Fitting an antibody to a nucleotidyltransferase from Opitutae

How can one binding surface satisfy charged side chains, greasy side chains and exposed backbone at once? This site on a nucleotidyltransferase from Opitutae presents all three, spread over an N-terminal loop, an adjoining helix, a C-terminal strand and a hydrophobic patch. Polar groups that give up water need new partners, while nonpolar groups need a close fit.

The target sequence is: MLPPLTEQQIESACREFSVRQLYAFGSIATGKATPQSDVDLLVEFERDGFEGAFEQFMGFKERMEIILNRPVDLVTAKRFRNPYFQQAVEEEKKLIYAA

The starting binder is an antibody Fv: VH: EVQLQESGPSLVKPSQTLSLTCSVTGDTKLVYLLSWIRKFPGNKLEYMGYIGLFDDTYYHPSLKSRISITRDTSKNQHYLQLSSVTTEDTATYYCANAYGGYWGEGTLVTVSA VL: DIVLTQSPATLSVTPGDSVSLSCRASQSIDDSLHWYQQKSHESPRLLIKYTSTLLSGIPSRFSGSGSGTDFTLSINSVETEDFGMYFCQQRKTDLSTFGGGTKLEIK

Co-folded model of the target and the binder:
Amino acid sequence: MLPPLTEQQIESACREFSVRQLYAFGSIATGKATPQSDVDLLVEFERDGFEGAFEQFMGFKERMEIILNRPVDLVTAKRFRNPYFQQAVEEEKKLIYAA
Amino acid sequence: EVQLQESGPSLVKPSQTLSLTCSVTGDTKLVYLLSWIRKFPGNKLEYMGYIGLFDDTYYHPSLKSRISITRDTSKNQHYLQLSSVTTEDTATYYCANAYGGYWGEGTLVTVSA
Amino acid sequence: DIVLTQSPATLSVTPGDSVSLSCRASQSIDDSLHWYQQKSHESPRLLIKYTSTLLSGIPSRFSGSGSGTDFTLSINSVETEDFGMYFCQQRKTDLSTFGGGTKLEIK
């Protein structure tokens, strides 16, 4: 009867886009977010032969922006080039979905 | 490994406020979106509410006037307050992540004069 | 409120038997039906999410099926560690609810 909560919408999107794990980091994960904060998300997709990997990434980013009604900075672990940034993300990240 | 542990008083008098803490230790990144669930005598489970990504909360409608769920991210702690308790609030109280994969050990709270 | 009705209330079996536990919803919950096991003096343990998806570490003798309003947890060749309570949960709506449980006990 009641409409789905934001978290239920996140779970549905993760299932649709074959997300294995989704983490928040940055201001959301450290408790410092404001209503104007971007949402920093770290995503790991299921490793299966999905030929539309760019469409998967961008489609998920856009869906999350709709659900959260905010800009989303979406990254994957393979894109970290700064080891200090990578370590900081690993220490602060919070799991918000796991398949 | 992640551990969730509920803590607080095991005996509360009617009309008082029940206050519990859920402490997350170990791999703390695994538990952030959190629910409180209680198990009544007789094995009935009740979903009490949860706290989501932006500290937004949803509460069971029957509890909405008496319940507060909050968290302190810097301490990896979540809190439950239930005001104006009666003997019908006697239950084992659990914290769990929102999708049910990790649960605390539970703490029995008895409401008795 | 979505009511989940579990049956039977108690199921007495010998290790090695195969069993099915039922959970029926008062209205459609699509596939948002999740199964938990709770042994004596332990917290609930999530076995299956979304009707049929086993969690990592759960033995393959557990399986789930169903859709809409009629759901089944199956245990192929029950082992002694499987005895305990089994609960279903729906998360289709904001007001999540649990079934009343099925006790799986040794005959």

Nothing here has been made or assayed; all structures and binding effects are predictions. Numbering runs sequentially along each chain. Binder residues are marked heavy-chain or light-chain, and unmarked residues belong to the target. Each candidate is compared with the parent, the best design so far, and its changes carry forward only if it becomes the new parent.

What happens with heavy-chain L30I, heavy-chain Y50I and light-chain Y50K? Heavy-chain L30 rests against L95, heavy-chain Y50 touches L5 and hydrogen-bonds to E7, and light-chain Y50 hydrogen-bonds to E11 beside R15. Predicted affinity decreases sharply, and the candidate cannot be placed reliably on the target. Isoleucine cannot hydrogen-bond to E7 through its side chain, and lysine may repel R15, but the effects cannot be separated.

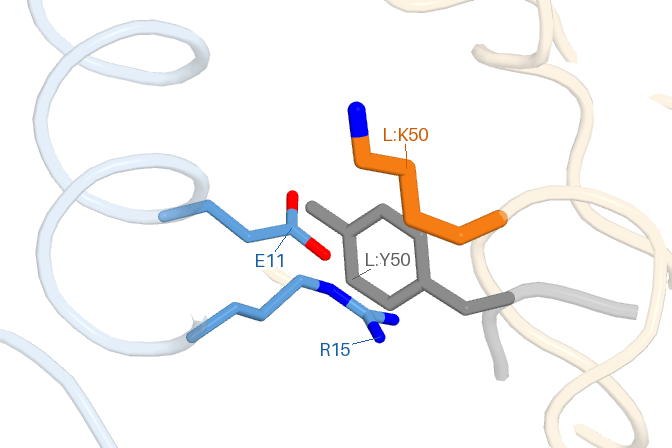
Light-chain Y50K near E11 and R15, with the old side chain gray, the new one orange and target residues blue. Throughout, dashed lines are the polar contacts of just the one model drawn; only those that persist from model to model count as bonds in the text.

How do heavy-chain L30P and Y99G fare? The leucine contacts L95, and the tyrosine grazes E11, L95 and A98. The calculation strongly disfavors the pair and finds no dependable binding geometry. Proline may distort the loop where heavy-chain K29 pairs with the L95 backbone, while glycine removes a ring that may support the interface.

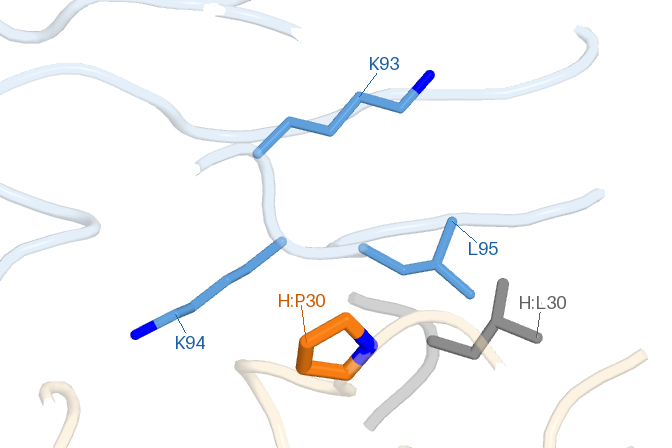
Heavy-chain L30P beside K93, K94 and L95.

What about heavy-chain Y99S with G101D? The tyrosine lightly touches E11, L95 and A98, while the glycine has no lasting target contact. This candidate underperforms badly in silico, and its placement is uncertain. Both replacements of heavy-chain Y99 so far remove its bulk, suggesting a larger role than its light contacts imply, though the aspartate could also disturb the loop.

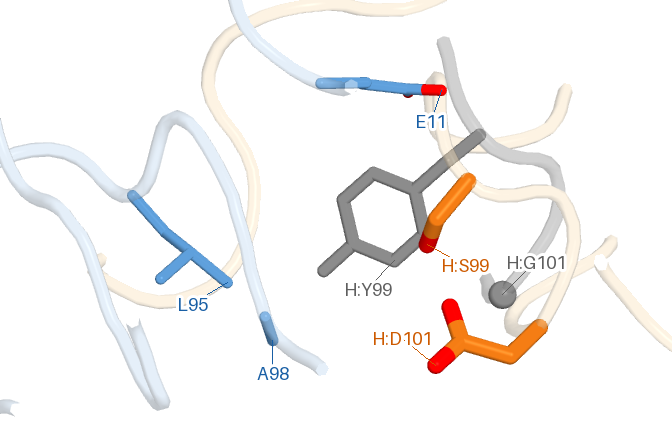
Heavy-chain Y99S and G101D with E11, L95 and A98.

What follows from heavy-chain L33F and light-chain R91E? The leucine sits against I96, and the arginine forms a salt bridge with E11. Predicted affinity decreases steeply, with no trustworthy model of the complex. Reversing the charge probably sets one carboxylate against another, and the larger phenylalanine may crowd I96.

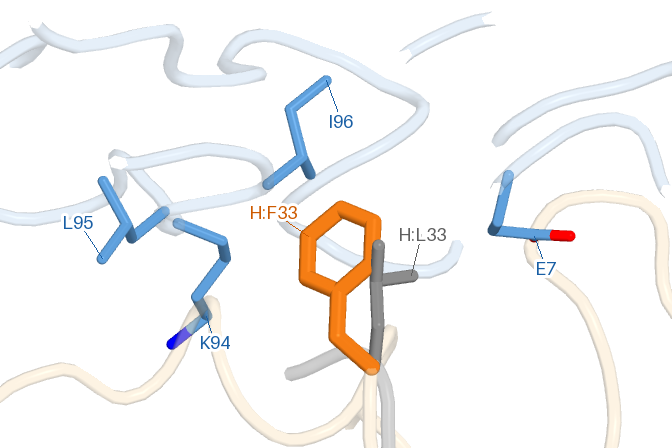
Heavy-chain L33F, laid onto the parent's pose, near E7, K94, L95 and I96.

How does the interface respond to heavy-chain G52Y and light-chain K92F? The glycine only brushes E7, and the lysine only brushes Q8. The candidate outperforms the parent in silico and replaces it. The new tyrosine lies against L5, T6, E7 and I10, while the phenylalanine remains at the margin near Q8. Heavy-chain Y50 and L53 lose their hydrogen bonds to E7, which now forms a salt bridge with light-chain R91. Added buried surface may pay for that exchange, but neither change is tested alone.

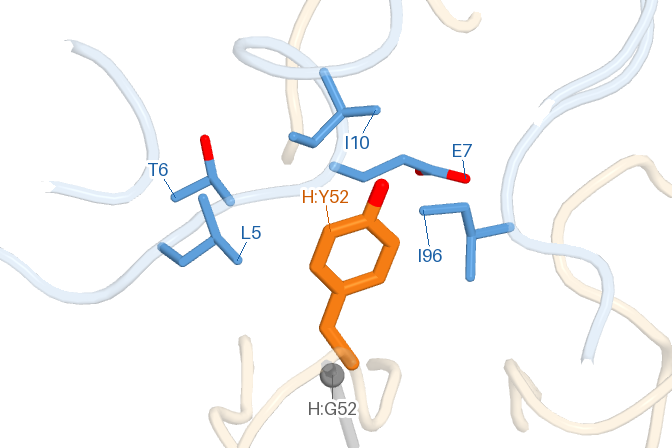
Heavy-chain G52Y among L5, T6, E7, I10 and I96.

What do heavy-chain Y52G and light-chain D94G do? The tyrosine covers L5, T6, E7 and I10. The aspartate now hydrogen-bonds to T6 and the Q8 backbone, close to the negative charge of E7. Predicted affinity increases, and this becomes the parent, retaining light-chain F92. The binder shifts, heavy-chain Y50 and L53 regain their bonds to E7, and light-chain G94 bonds to Q8 through its backbone. Removing the aspartate plausibly relieves repulsion and lets the loop settle closer.

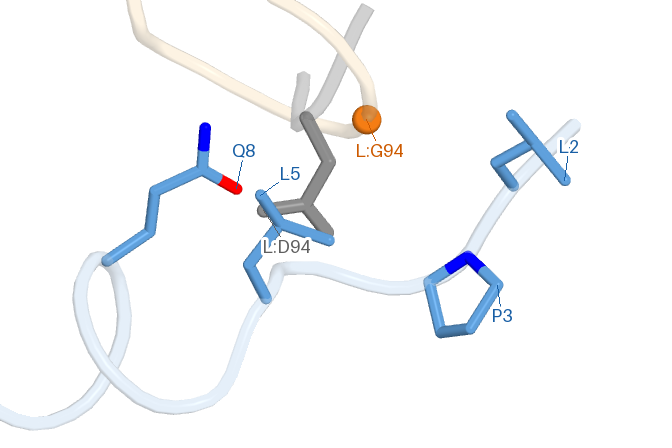
Light-chain D94G with L2, P3, L5 and Q8, the old binder laid onto the new pose.

What comes of heavy-chain L30V with light-chain T93S and G94D? The leucine now just reaches L95, the threonine hydrogen-bonds to the backbone of L2 and P3, and the glycine bonds to Q8. The combination is heavily disfavored by the calculation. Valine contacts L95, serine bonds to Q8 through its backbone, and aspartate leans on L5. The bonds to L2 and P3 are gone, suggesting a poorer hold on the N-terminal loop.

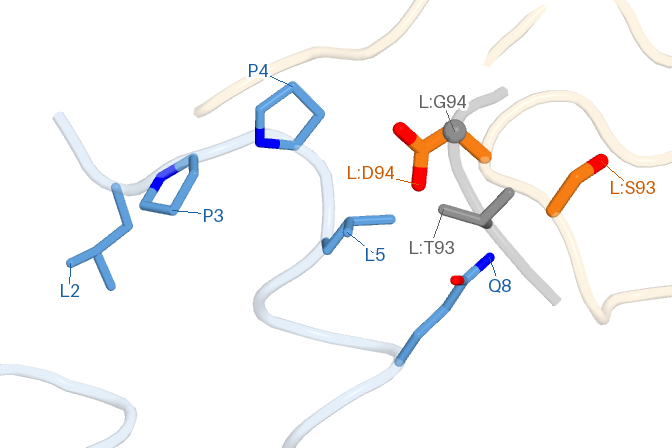
Light-chain G94D and T93S beside L2, P3, P4, L5 and Q8.

What is the effect of heavy-chain K29W and Y58M? The lysine lies along Y23 and K93 and pairs backbone to backbone with L95, while the tyrosine touches L5. The candidate falls far short in silico and has no reliable position on the target. Tryptophan may be too broad for a space that suits a slender, flexible side chain, although methionine's share is unknown.

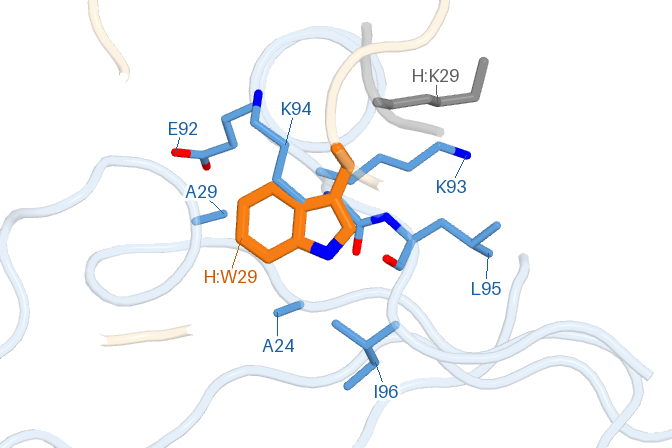
Heavy-chain K29W, laid onto the parent's pose, near A24, A29, K93, K94 and L95.

How do light-chain F92Y, T93D and G94D compare with the parent? The phenylalanine skims Q8, the threonine binds the L2 and P3 backbone, and the glycine bonds to Q8. Predicted affinity decreases greatly. Tyrosine stays peripheral, light-chain D93 bonds to Q8 through its backbone, and light-chain D94 touches L5 and bonds to its backbone. These contacts apparently cannot repay the lost threonine bonds and the cost of stripping water from neighboring carboxylates.

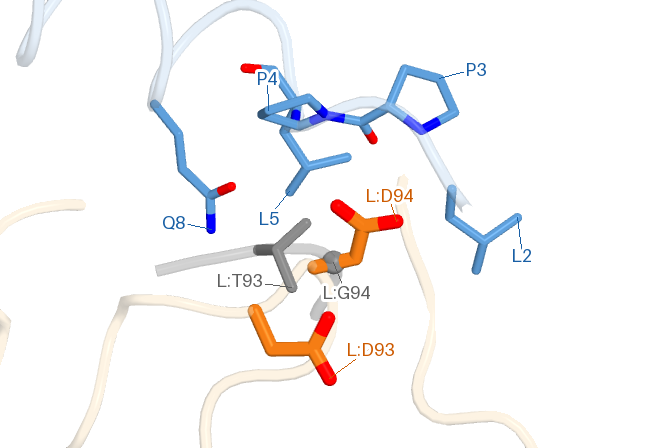
Light-chain G94D and T93D alongside L2, P3, P4, L5 and Q8.

Where do light-chain Y50N and G94S lead? The tyrosine lies against E11 and R15 and hydrogen-bonds to E11, while the glycine's backbone bonds to Q8. This candidate underperforms in silico. Asparagine keeps the E11 bond and the R15 contact, and light-chain K49 gains a bond to the A98 backbone. Serine touches L5 and pairs with the P3 backbone, but light-chain T93 loses its bond to L2. Even a small side chain may displace this loop, or the helix may miss the aromatic ring.

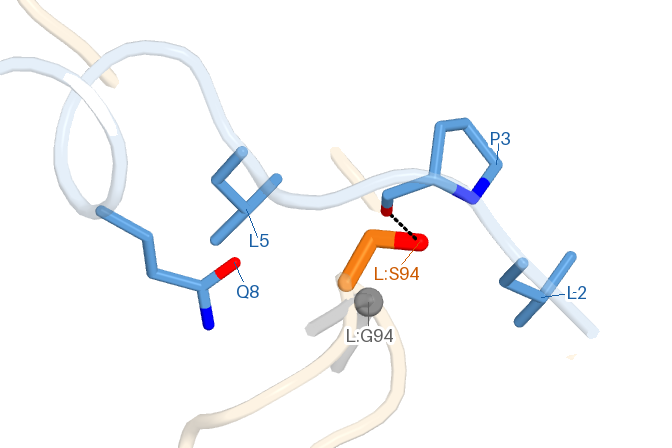
Light-chain G94S near L2, P3, L5 and Q8.

What results from heavy-chain Y58E with light-chain S32Y and Y50H? Heavy-chain Y58 touches L5, the serine has no regular target partner, and light-chain Y50 engages E11 and R15. The calculation favors this candidate, making it the parent. Light-chain Y32 lies across E11 and R15 and hydrogen-bonds to R15, histidine keeps the E11 bond, and glutamate still touches L5. Light-chain G94 gains a backbone bond with P3, while light-chain R91 loses its salt bridge to E11 and its bond to Q8. The new tyrosine is a plausible contributor, since it can both cover long charged side chains and bond to them.

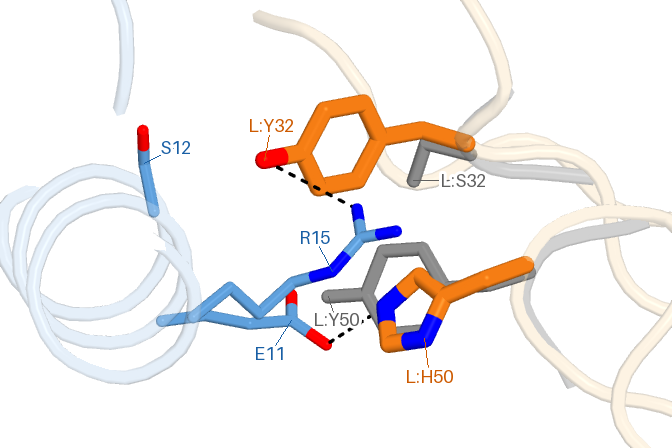
Light-chain Y50H and S32Y with E11, S12 and R15.

What do heavy-chain D56L and E58Y bring? The aspartate sits near the like-charged E7, and the glutamate touches L5. Predicted affinity is essentially unchanged, so the parent stays. Leucine finds no consistent partner, tyrosine touches L5, and heavy-chain L53 loses contact with I28. Any relief from repulsion seems small or is offset.

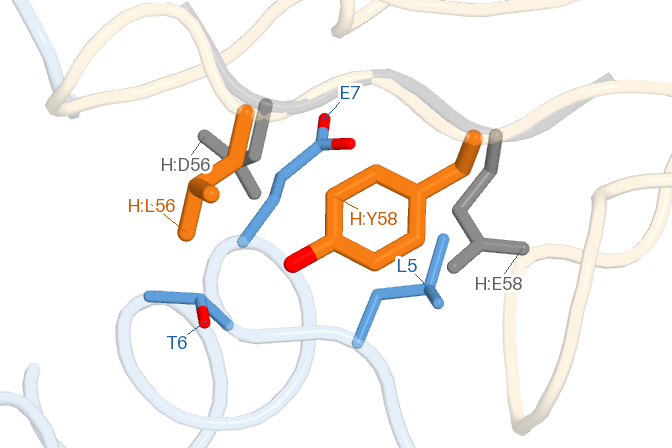
Heavy-chain E58Y and D56L near L5, T6 and E7.

What happens on making light-chain Y32S, H50Y and G94D? The tyrosine and histidine engage E11 and R15, and the glycine's backbone bonds to P3 and Q8. The candidate underperforms by a wide margin in silico. Serine does not reach the target, light-chain Y50 keeps the E11 bond, and aspartate rests on L5, while light-chain T93 loses M1 and L2. The salt bridge from light-chain R91 to E11 returns, but apparently cannot offset a weaker fit to both helix and loop.

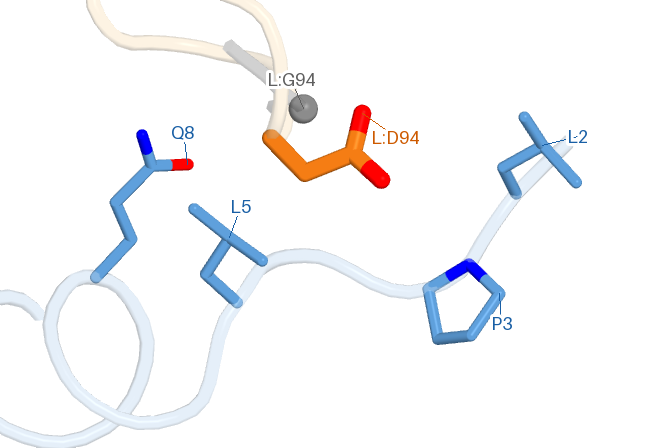
Light-chain G94D next to L2, P3, L5 and Q8.

How does heavy-chain L30Y fare with light-chain R91E and F92I? All three old residues make only glancing contacts: leucine with L95, arginine with Q8 and E11, and phenylalanine with Q8. Predicted affinity decreases markedly. Tyrosine meets L95 and isoleucine skims P4 and Q8, while glutamate bonds to Q8 through its backbone but brings its charge near E11. Heavy-chain L33 loses E7, heavy-chain Y99 loses E11, and light-chain G94 loses P3. Repulsion would fit both candidates carrying light-chain R91E.

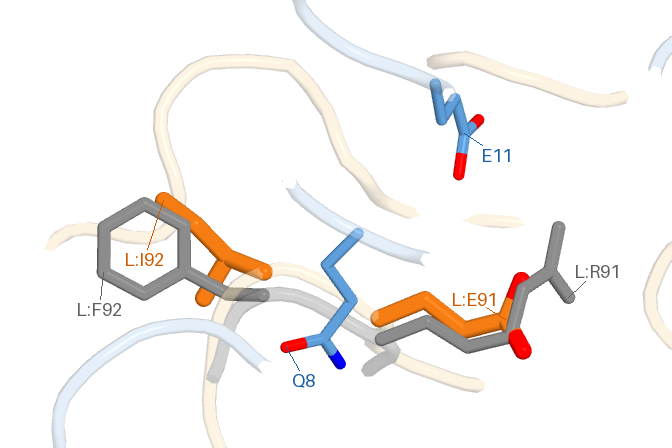
Light-chain R91E and F92I beside Q8 and E11.

What about heavy-chain L30N and light-chain I29V? The leucine grazes L95, and the isoleucine makes no sustained target contact. The calculation has no clear preference, and the parent is kept. Asparagine contacts L95, valine stays off the target, and heavy-chain T73 loses T30. Heavy-chain position 30 thus appears not to require a hydrophobic side chain.

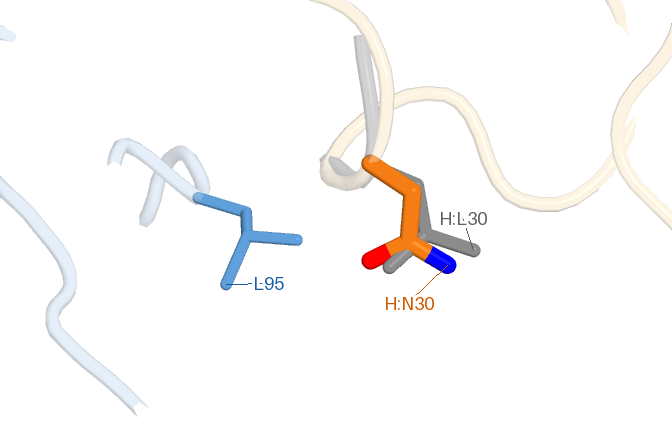
Heavy-chain L30N beside L95.

What follows from heavy-chain E58Y and A98V with light-chain I29V? The glutamate touches L5, while neither alanine nor isoleucine steadily meets the target. The candidate runs about level with the parent in silico and is not adopted. Tyrosine touches L5, heavy-chain V98 gains contact with E7 as heavy-chain L33 loses it, and light-chain R91 regains its E11 salt bridge. A second neutral result with heavy-chain E58Y suggests that the earlier gain owes more to the light-chain pair than to heavy-chain Y58E.

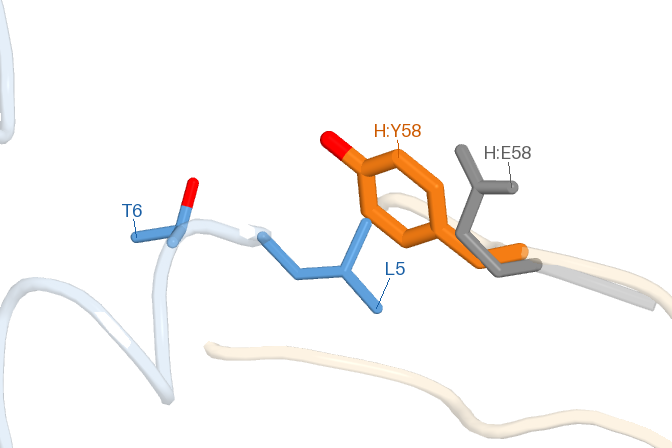
Heavy-chain E58Y near L5 and T6.

How do heavy-chain L30T and Y99F behave with light-chain G94D? The leucine brushes L95, the tyrosine lies against E11 and hydrogen-bonds to the I96 backbone, and the glycine bonds to P3 and Q8. The calculation strongly disfavors them and cannot settle on a bound structure. Phenylalanine lacks the hydroxyl, as do the earlier glycine and, at that reach, serine, so a polar tip may matter. However, light-chain G94D appears in other steep declines and could account for this one.

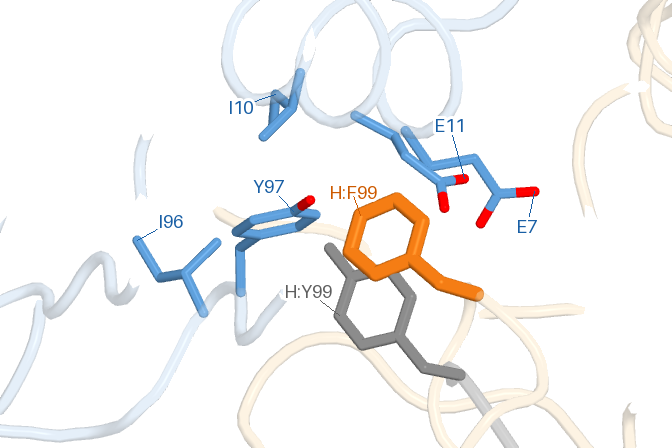
Heavy-chain Y99F among E7, I10, E11, I96 and Y97.

The best design overall carries heavy-chain Y58E and light-chain S32Y, Y50H, K92F and D94G. It far outperforms the start in silico, and its interface is modelled with confidence.

Its sequence is: VH: EVQLQESGPSLVKPSQTLSLTCSVTGDTKLVYLLSWIRKFPGNKLEYMGYIGLFDDTEYHPSLKSRISITRDTSKNQHYLQLSSVTTEDTATYYCANAYGGYWGEGTLVTVSA VL: DIVLTQSPATLSVTPGDSVSLSCRASQSIDDYLHWYQQKSHESPRLLIKHTSTLLSGIPSRFSGSGSGTDFTLSINSVETEDFGMYFCQQRFTGLSTFGGGTKLEIK

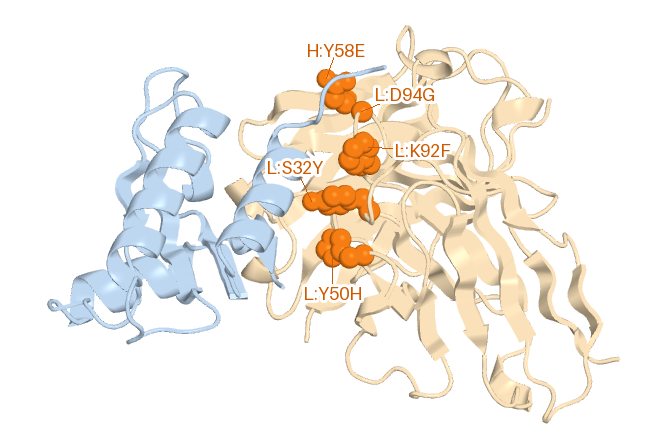
The final complex, with the target pale blue, the binder pale orange and side chains that differ from the start as orange spheres.

What does this target want from a binder? At the helix, the predictions favor rings that can hydrogen-bond: heavy-chain Y50 at E7, heavy-chain Y99 against E11 and bonded to the I96 backbone, and light-chain Y32 and H50 at E11 and R15, with light-chain D31 countering the charge of R15. At the N-terminal loop, they favor a small, uncharged turn, with light-chain T93 and G94 bonding to exposed backbone.

The favored design also keeps slender heavy-chain K29 along the C-terminal strand, leucine at heavy-chain 33 against I96, and heavy-chain F54 in the patch formed by I28, V39, L68 and R70, although that phenylalanine is never varied. Heavy-chain positions 56 and 58 look more permissive, and heavy-chain 30 accepts asparagine.

The predictions argue against acidic residues at light-chain 91, 93 and 94, extra bulk at heavy-chain 29 and 33, and replacing heavy-chain Y99. Since every candidate combines changes, these preferences are inferred from patterns rather than established for any single residue.